Engineer: The target is a type II toxin-antitoxin system RelE/ParE family toxin from Sphingobacteriaceae.

Target sequence: MAQRLIISSAAFDDFDRIIAFNNNRNHSEIYSKKIIKGLFDRFKKLAQNPRLGLRTSQANIYLLIWTDFYIYYKYTDQHSDIIIINVFHQKENI

Starting nanobody, numbered sequentially along the chain: QVQLVESGGGLVQSGDSLRLSCTASGRTIITLTLGWYRQAPGKRRELVADIDPLIYTNYADSVKGRFTISRDNTKDTVYLQMNSLKPEDTAVYYCNARRLSRGEDYWGKGTQVTVSS

Predicted starting complex, target first:
Amino acid sequence: MAQRLIISSAAFDDFDRIIAFNNNRNHSEIYSKKIIKGLFDRFKKLAQNPRLGLRTSQANIYLLIWTDFYIYYKYTDQHSDIIIINVFHQKENI
Amino acid sequence: QVQLVESGGGLVQSGDSLRLSCTASGRTIITLTLGWYRQAPGKRRELVADIDPLIYTNYADSVKGRFTISRDNTKDTVYLQMNSLKPEDTAVYYCNARRLSRGEDYWGKGTQVTVSS
Repeated sequence: MAQRLIISSAAFDDFDRIIAFNNNRNHSEIYSKKIIKGLFDRFKKLAQNPRLGLRTSQANIYLLIWTDFYIYYKYTDQHSDIIIINVFHQKENI
Repeated sequence: QVQLVESGGGLVQSGDSLRLSCTASGRTIITLTLGWYRQAPGKRRELVADIDPLIYTNYADSVKGRFTISRDNTKDTVYLQMNSLKPEDTAVYYCNARRLSRGEDYWGKGTQVTVSS
């Protein structure tokens, strides 16, 4: 049972970047709003089932892949919070 | 620059309903926490309701069960549905949009709501 969903400041910065990129490319906010809604829906599912993601090489850091987005989050059984650390599009850092 | 514009205020009788709207321009609201605050004459501004990007809501005890906050991210608009209005709900109602971790804290100019007995 997930106890609390926390979105980090870094993850909110990632959302702003994703929004700006897609708004500029598409000349519209329609697609970026759909992306963010989809991400938030996935975060809520992580709160229901924190072990949905793949383990990473870093302790307590997990990766959930949704469409072309990589969602990094932190979870431990002891602290019960799900912390969204970062979200990246698969083409970022190329 | 972000602007918040409230509408829907007015003079009503006790027991009536009003719906306030607040529309943002200059920035999408989808990553902001949105809120309604009110200030009656001689009182401090108080939180009425807020709604975060994950759609979690908080309400002042004095309005629970009577007021409903909602957001429409496609229109960059936040609403306050006010039912069963009482004279003590008389105040200037202010729209707020914030993300304090980034120093964002935007306020509207307010809309007057007056409830006569």

Analyst: Every structure here, and every gain, loss or tie in binding, is a computational estimate rather than a measurement.

Engineer: The first round is Arg99→Asp, in the binder's CDR3. The arginine lies against target Phe12, hydrogen-bonds to its backbone and forms salt bridges with Asp13 and Asp16. My claim is that the variant binds better than the starting design. Agree or disagree?

Analyst: Disagree; it is predicted to bind worse, and no reliable bound structure emerges. A carboxylate facing two target aspartates is probably repelled. The starting design remains the parent.

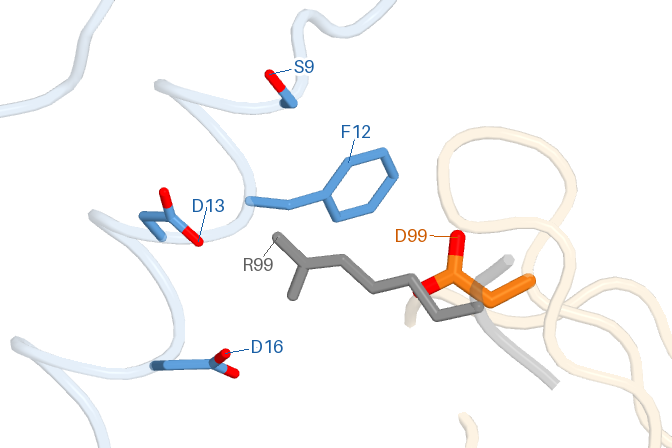
Arg99→Asp near target Ser9, Phe12, Asp13 and Asp16, with the old side chain gray, the new one orange and target residues blue. Here and below, any dashes link polar atoms that lie close in one sampled model; the description keeps to bonds found in a majority of the models.

Engineer: Predict the consequence of Leu54→Phe + Arg99→Gly. Leu54, in CDR2, touches target Leu5, Ile7, Phe40 and Lys44, with a backbone hydrogen bond to that lysine. Arg99 meets Phe12 and both aspartates.

Analyst: Weaker engagement is expected, again with uncertain docking. Phenylalanine may crowd the leucine's site, and glycine leaves no side chain against Phe12, but the effects can't be separated.

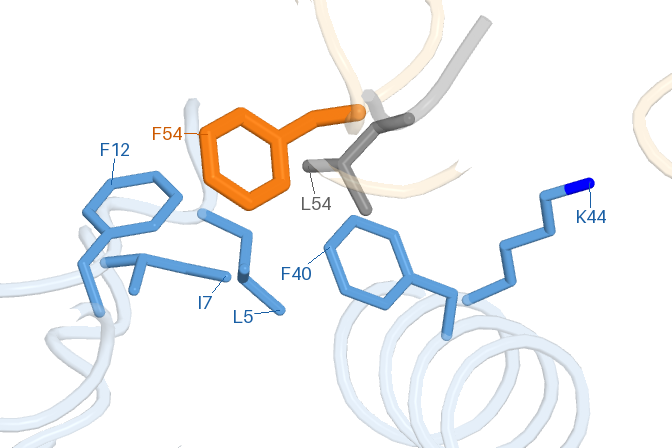
Leu54→Phe beside target Leu5, Ile7, Phe12, Phe40 and Lys44.

Engineer: Next is Pro53→Val + Arg99→Gln + Leu100→Lys. Pro53, in CDR2, rests on target Phe12 and Phe40, Arg99 has its original partners, and Leu100 has no lasting contact. True or false: this boosts affinity.

Analyst: True, predicted affinity rises greatly, and this becomes the parent. Val53 keeps Phe40, Gln99 keeps Phe12 without the salt bridges, and Lys100 stays free. Binder Ser101 now reaches target Ser9 and Arg102 reaches Phe12, while Leu54 leaves Ile7. CDR3 may sit better, though this round can't credit any one mutation.

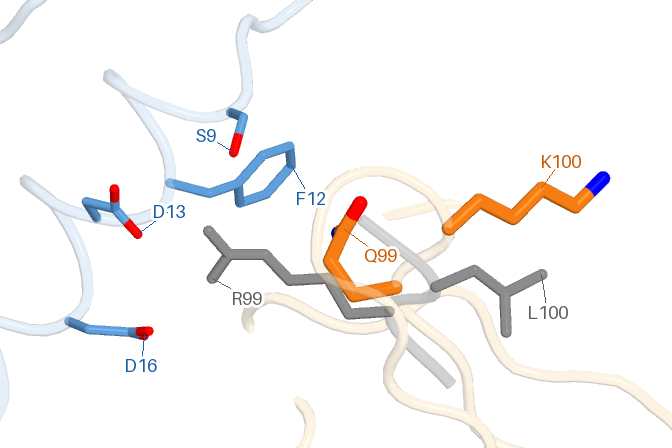
Arg99→Gln + Leu100→Lys with target Ser9, Phe12, Asp13 and Asp16.

Engineer: Consider Ile30→Val + Arg102→Asn. Ile30, in CDR1, contacts target Lys33 and Ile36; Arg102 leans on Phe12 and pairs with Asp13 and Asp16. A colleague thinks the variant binds more poorly than the parent. Does it?

Analyst: Yes, the prediction sides with your colleague. Val30 keeps both partners, but Asn102 holds nothing steadily. Elsewhere, binder Thr31 gains a hydrogen bond to Asp16, Leu54 trades Lys44 for Ile7, and Lys100 replaces Gln99 on Phe12. Losing the charge pairs is the likelier cause, though it isn't isolated.

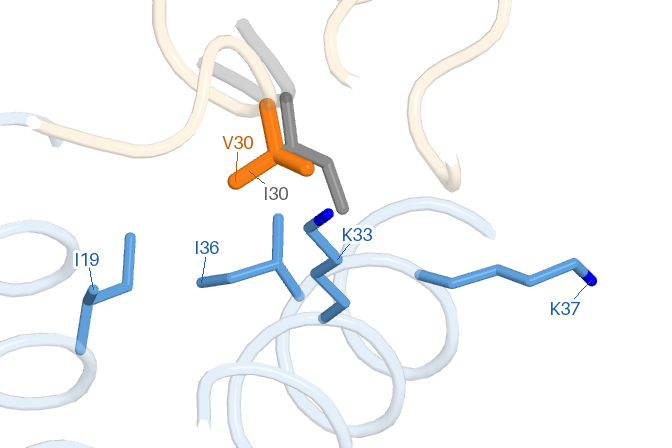
Ile30→Val among target Ile19, Lys33, Ile36 and Lys37.

Engineer: Does Arg102→Pro, at that same spot against Phe12, Asp13 and Asp16, favour binding or disfavour it?

Analyst: It strongly disfavours predicted binding. Pro102 has no stable partner, and Leu54 regains Ile7 but loses its hydrogen bond to target Lys44. The acidic patch apparently needs a long, positive side chain here, and proline may also distort the loop.

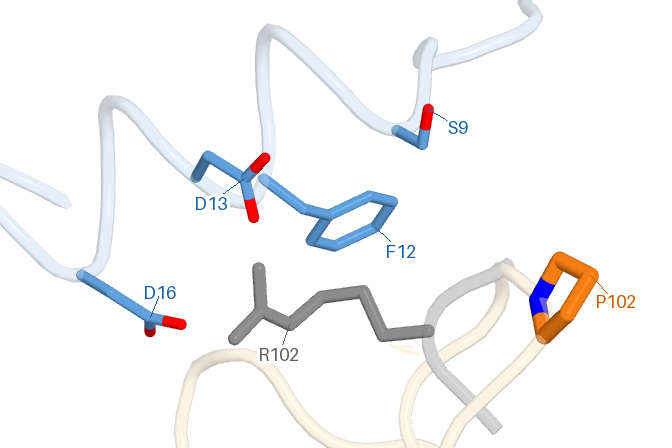
Arg102→Pro near target Ser9, Phe12, Asp13 and Asp16.

Engineer: Gln99 sits against target Phe12. If Gln99→Phe were built, would it beat the parent?

Analyst: Probably not; it falls short in the model. The new ring merely grazes target Asp16, and Arg102 comes off Phe12, although Leu54 picks up Ile7. A rigid, nonpolar group seems ill-suited to this acidic edge.

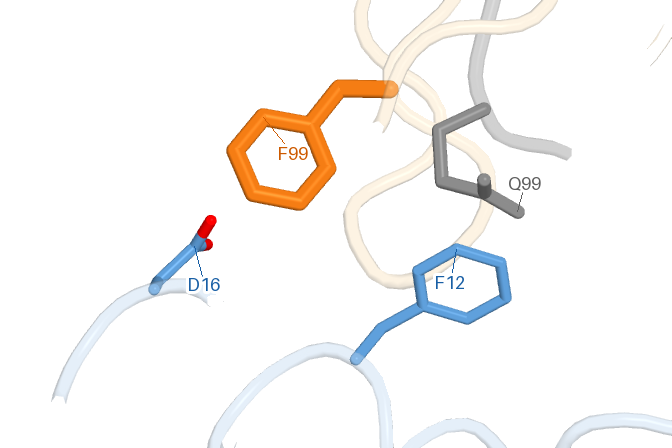
Gln99→Phe with target Phe12 and Asp16.

Engineer: Thr31, in CDR1, nestles against target Phe12 and Phe15, while Leu54 meets Leu5, Phe40 and Lys44. I claim Thr31→Ser + Leu54→Thr improves on the parent. Do you agree?

Analyst: I disagree; predicted binding is far worse, and the binder can't be placed with confidence. Both mutations remove carbon from greasy contacts, which plausibly loosens the fit, but either could dominate.

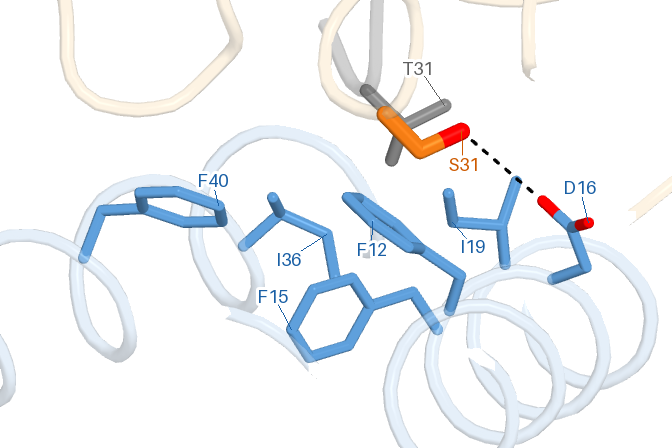
Thr31→Ser amid target Phe12, Phe15, Asp16, Ile19, Ile36 and Phe40.

Engineer: What do you predict for Ile55→Glu? This CDR2 isoleucine only brushes target Lys44.

Analyst: Stronger engagement is expected, so Glu55 joins the parent. It makes no persistent contact, and Arg102 slips off Phe12, so the contacts don't explain the gain. Longer-range attraction to Lys44 is one possibility.

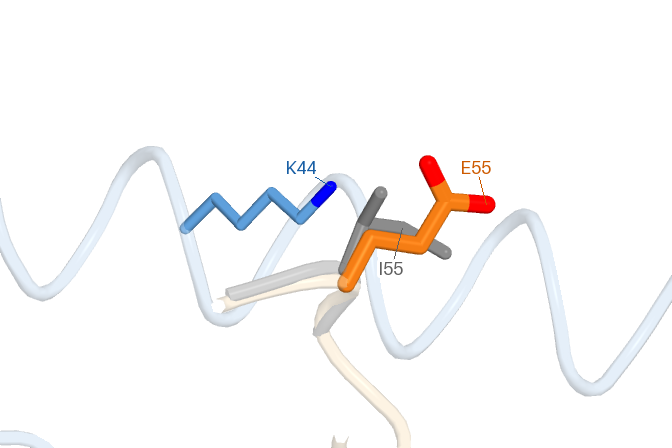
Ile55→Glu near target Lys44.

Engineer: Arg27, in CDR1, now just grazes target Asp16, and Arg102 bridges to Asp13 and Asp16. True or false: Arg27→Ser + Arg102→Glu raises affinity.

Analyst: False; computed affinity drops steeply. Neither new residue holds the target, and Lys100 takes over from Gln99 on Phe12. Removing two positive charges and adding a negative one probably turns attraction to the aspartates into repulsion.

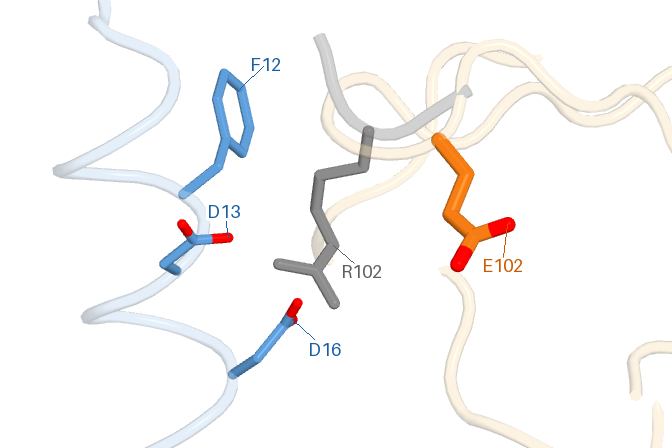
Arg102→Glu with target Phe12, Asp13 and Asp16.

Engineer: Binder Leu32, in CDR1, has no regular contact with the target. My colleague expects Leu32→Tyr to bind more poorly than the parent. Is that so?

Analyst: Yes, it is predicted to bind more weakly. The tyrosine also stays clear of the target, so contacts offer no explanation. Its bulk might disturb the binder's own loops.

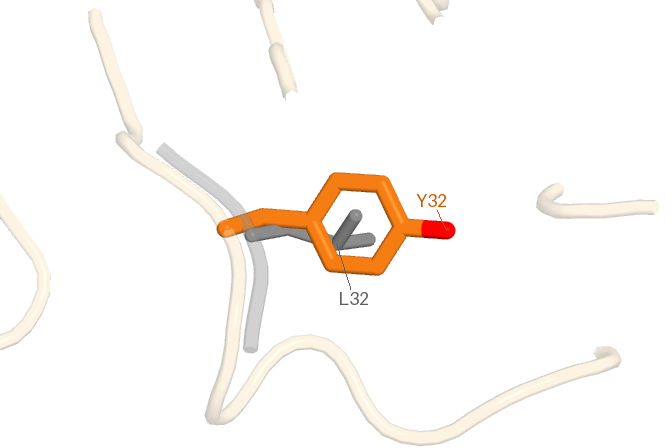
Leu32→Tyr, with no target residue close enough to draw.

Engineer: Arg27 lightly touches target Asp16, and binder Thr28 skims target Ile19, Glu29 and Lys33. Does Arg27→Tyr + Thr28→Arg help binding or hinder it?

Analyst: It hinders predicted binding severely, leaving no trustworthy docking. Moving the positive charge one position along may take it away from Asp16 and toward Lys33, but that is speculation, and the tyrosine could also be responsible.

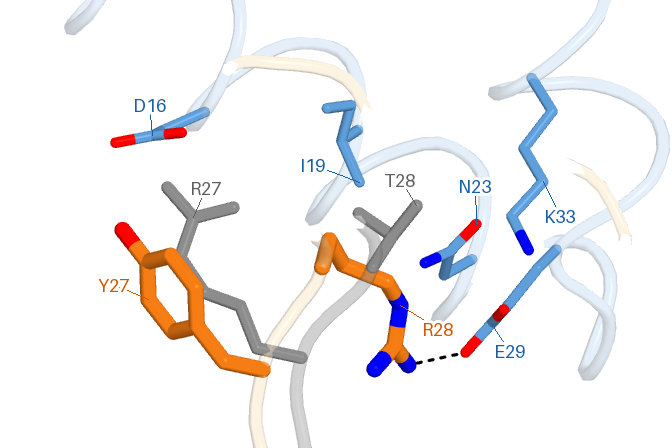
Arg27→Tyr + Thr28→Arg near target Asp16, Ile19, Asn23, Glu29 and Lys33.

Engineer: Thr28 has those same light contacts, and Ile30 rests on target Lys33 and Ile36. Would Thr28→Trp + Ile30→Met outdo the parent?

Analyst: Probably not; it is modelled as weaker. Trp28 does cover target Ile19, Glu29, Ser32 and Lys33, and hydrogen-bonds to Glu29. But Met30 keeps only Ile36, Thr31 loses Phe15, Val53 loses a Phe12 contact, and framework Asn73 loses its backbone hydrogen bond to Lys33. The added contact at the rim seems to cost fit at the centre.

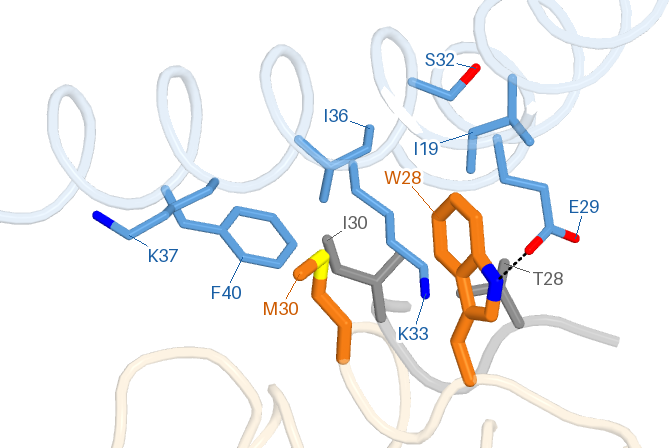
Thr28→Trp + Ile30→Met with target Ile19, Glu29, Ser32, Lys33, Ile36, Lys37 and Phe40.

Engineer: Neither Leu32 nor Thr33 of the binder touches the target consistently. The claim is that Leu32→Tyr + Thr33→Asn binds better than the parent. Agree or disagree?

Analyst: Agree, it is predicted to bind better, and both carry forward. Neither new residue engages the target. However, Ser101 trades its packing on target Ser9 for packing on Ser8 and hydrogen bonds to the Ile7 and Ser9 backbone, while Val53 leaves Phe12. Since Tyr32 alone was unfavourable, Asn33 appears to make the difference, by itself or with the tyrosine, perhaps by repositioning CDR3.

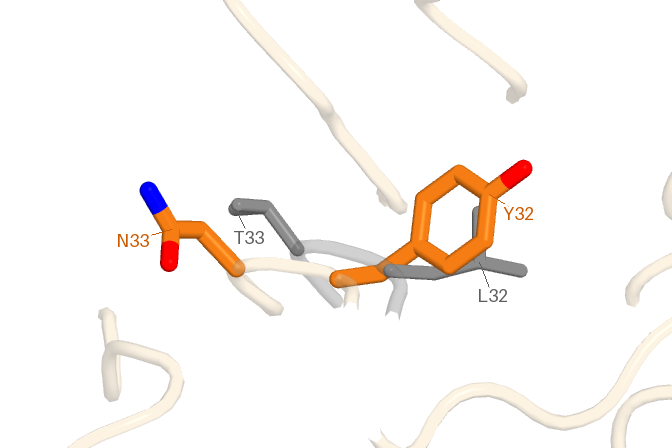
Leu32→Tyr + Thr33→Asn, with no target residue near enough to be shown.

Engineer: Predict the effect of Ile30→Leu + Arg102→Pro. Ile30 touches target Lys33 and Ile36; Arg102 now lies on Ser9 and Phe12 and pairs with both aspartates.

Analyst: Much weaker engagement is expected. Leu30 retains both partners, and Leu54 gains target Leu5 and Phe43, but Pro102 has no firm contact and Ser101 lets go of Ile7, Ser8 and Ser9. The proline is the main suspect, given its earlier effect alone.

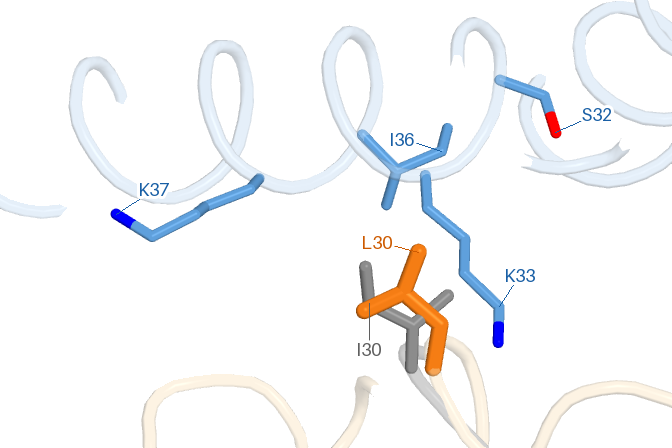
Ile30→Leu beside target Ser32, Lys33, Ile36 and Lys37.

Engineer: In CDR3, Ser101 hydrogen-bonds to the backbone of target Ile7 and Ser9 and touches Ser8, while Glu104 has no steady partner. True or false: Ser101→Thr + Glu104→Leu increases affinity.

Analyst: True, predicted affinity goes up, making this the parent. Thr101 keeps the same contacts and Leu104 adds none, so the cause is unclear. Threonine's branch may steady the loop, or dropping a negative charge may ease the approach to the target's aspartates.

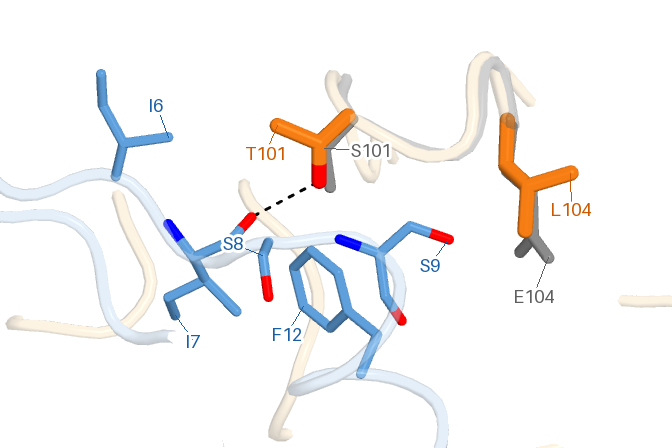
Ser101→Thr + Glu104→Leu with target Ile6, Ile7, Ser8, Ser9 and Phe12.

Engineer: Gln99 still rests on target Phe12. My colleague thinks Gln99→Arg, restoring the original residue, binds more poorly than the parent. Is that true?

Analyst: Yes, predicted binding is far poorer. Arg99 keeps Phe12 and forms a salt bridge with Asp16, but Arg27 loses the bridge it has to Asp16 in this parent. Thr101 shifts onto Ser9, giving up Ser8 and its hydrogen bond to Ile7. An extra arginine may compete for the aspartate and displace the loop. This single change supports glutamine's value in this background.

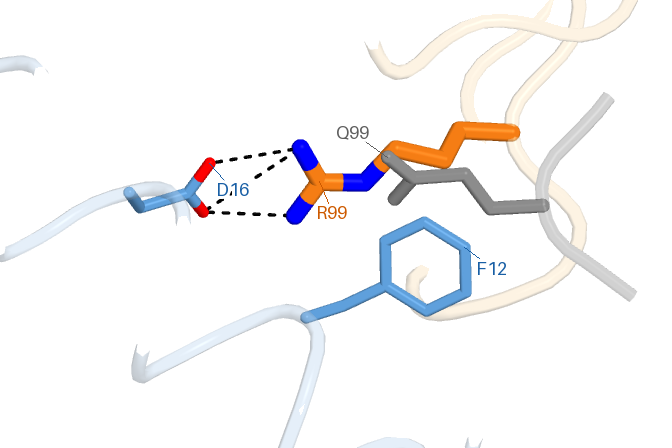
Gln99→Arg beside target Phe12 and Asp16.

Engineer: Which design is best overall?

Analyst: The one carrying Leu32→Tyr + Thr33→Asn + Pro53→Val + Ile55→Glu + Arg99→Gln + Leu100→Lys + Ser101→Thr + Glu104→Leu. It is predicted to bind far better than the start, with a confidently modelled interface.

Its sequence is: QVQLVESGGGLVQSGDSLRLSCTASGRTIITYNLGWYRQAPGKRRELVADIDVLEYTNYADSVKGRFTISRDNTKDTVYLQMNSLKPEDTAVYYCNARQKTRGLDYWGKGTQVTVSS

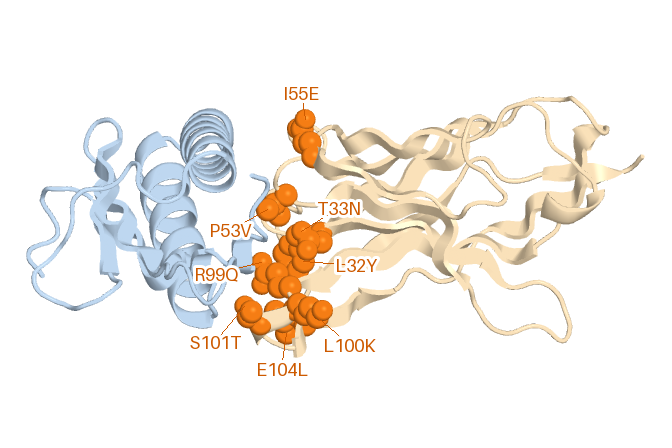
The whole final complex, with the target pale blue, the binder pale orange and side chains that differ from the start as orange spheres.

Engineer: What does this target want from a binder?

Analyst: The predictions favour compact, largely nonpolar side chains on its helical face: binder Ile30 on Lys33 and Ile36, Thr31 on Phe12 and Phe15, Val53 on Phe40, and Leu54 on Phe40 and Lys44. Framework Asn73, Thr74 and Asp76 hold target Lys33 through backbone hydrogen bonds and a salt bridge.

At the acidic patch, they favour Arg102 pairing with Asp13 and Asp16, Arg27 reaching Asp16, and neutral Gln99 against Phe12. A small hydroxyl side chain at binder position 101 suits the target's Ile7 to Ser9 stretch. Glu55 and the Tyr32 and Asn33 pair appear to help indirectly.

They argue against acidic residues facing the aspartates, losing Arg102, and arginine or phenylalanine at position 99. Judging only from paired mutations, bulk at 28 and resizing 31 or 54 also look risky. A new contact is best avoided when it displaces those already holding the interface.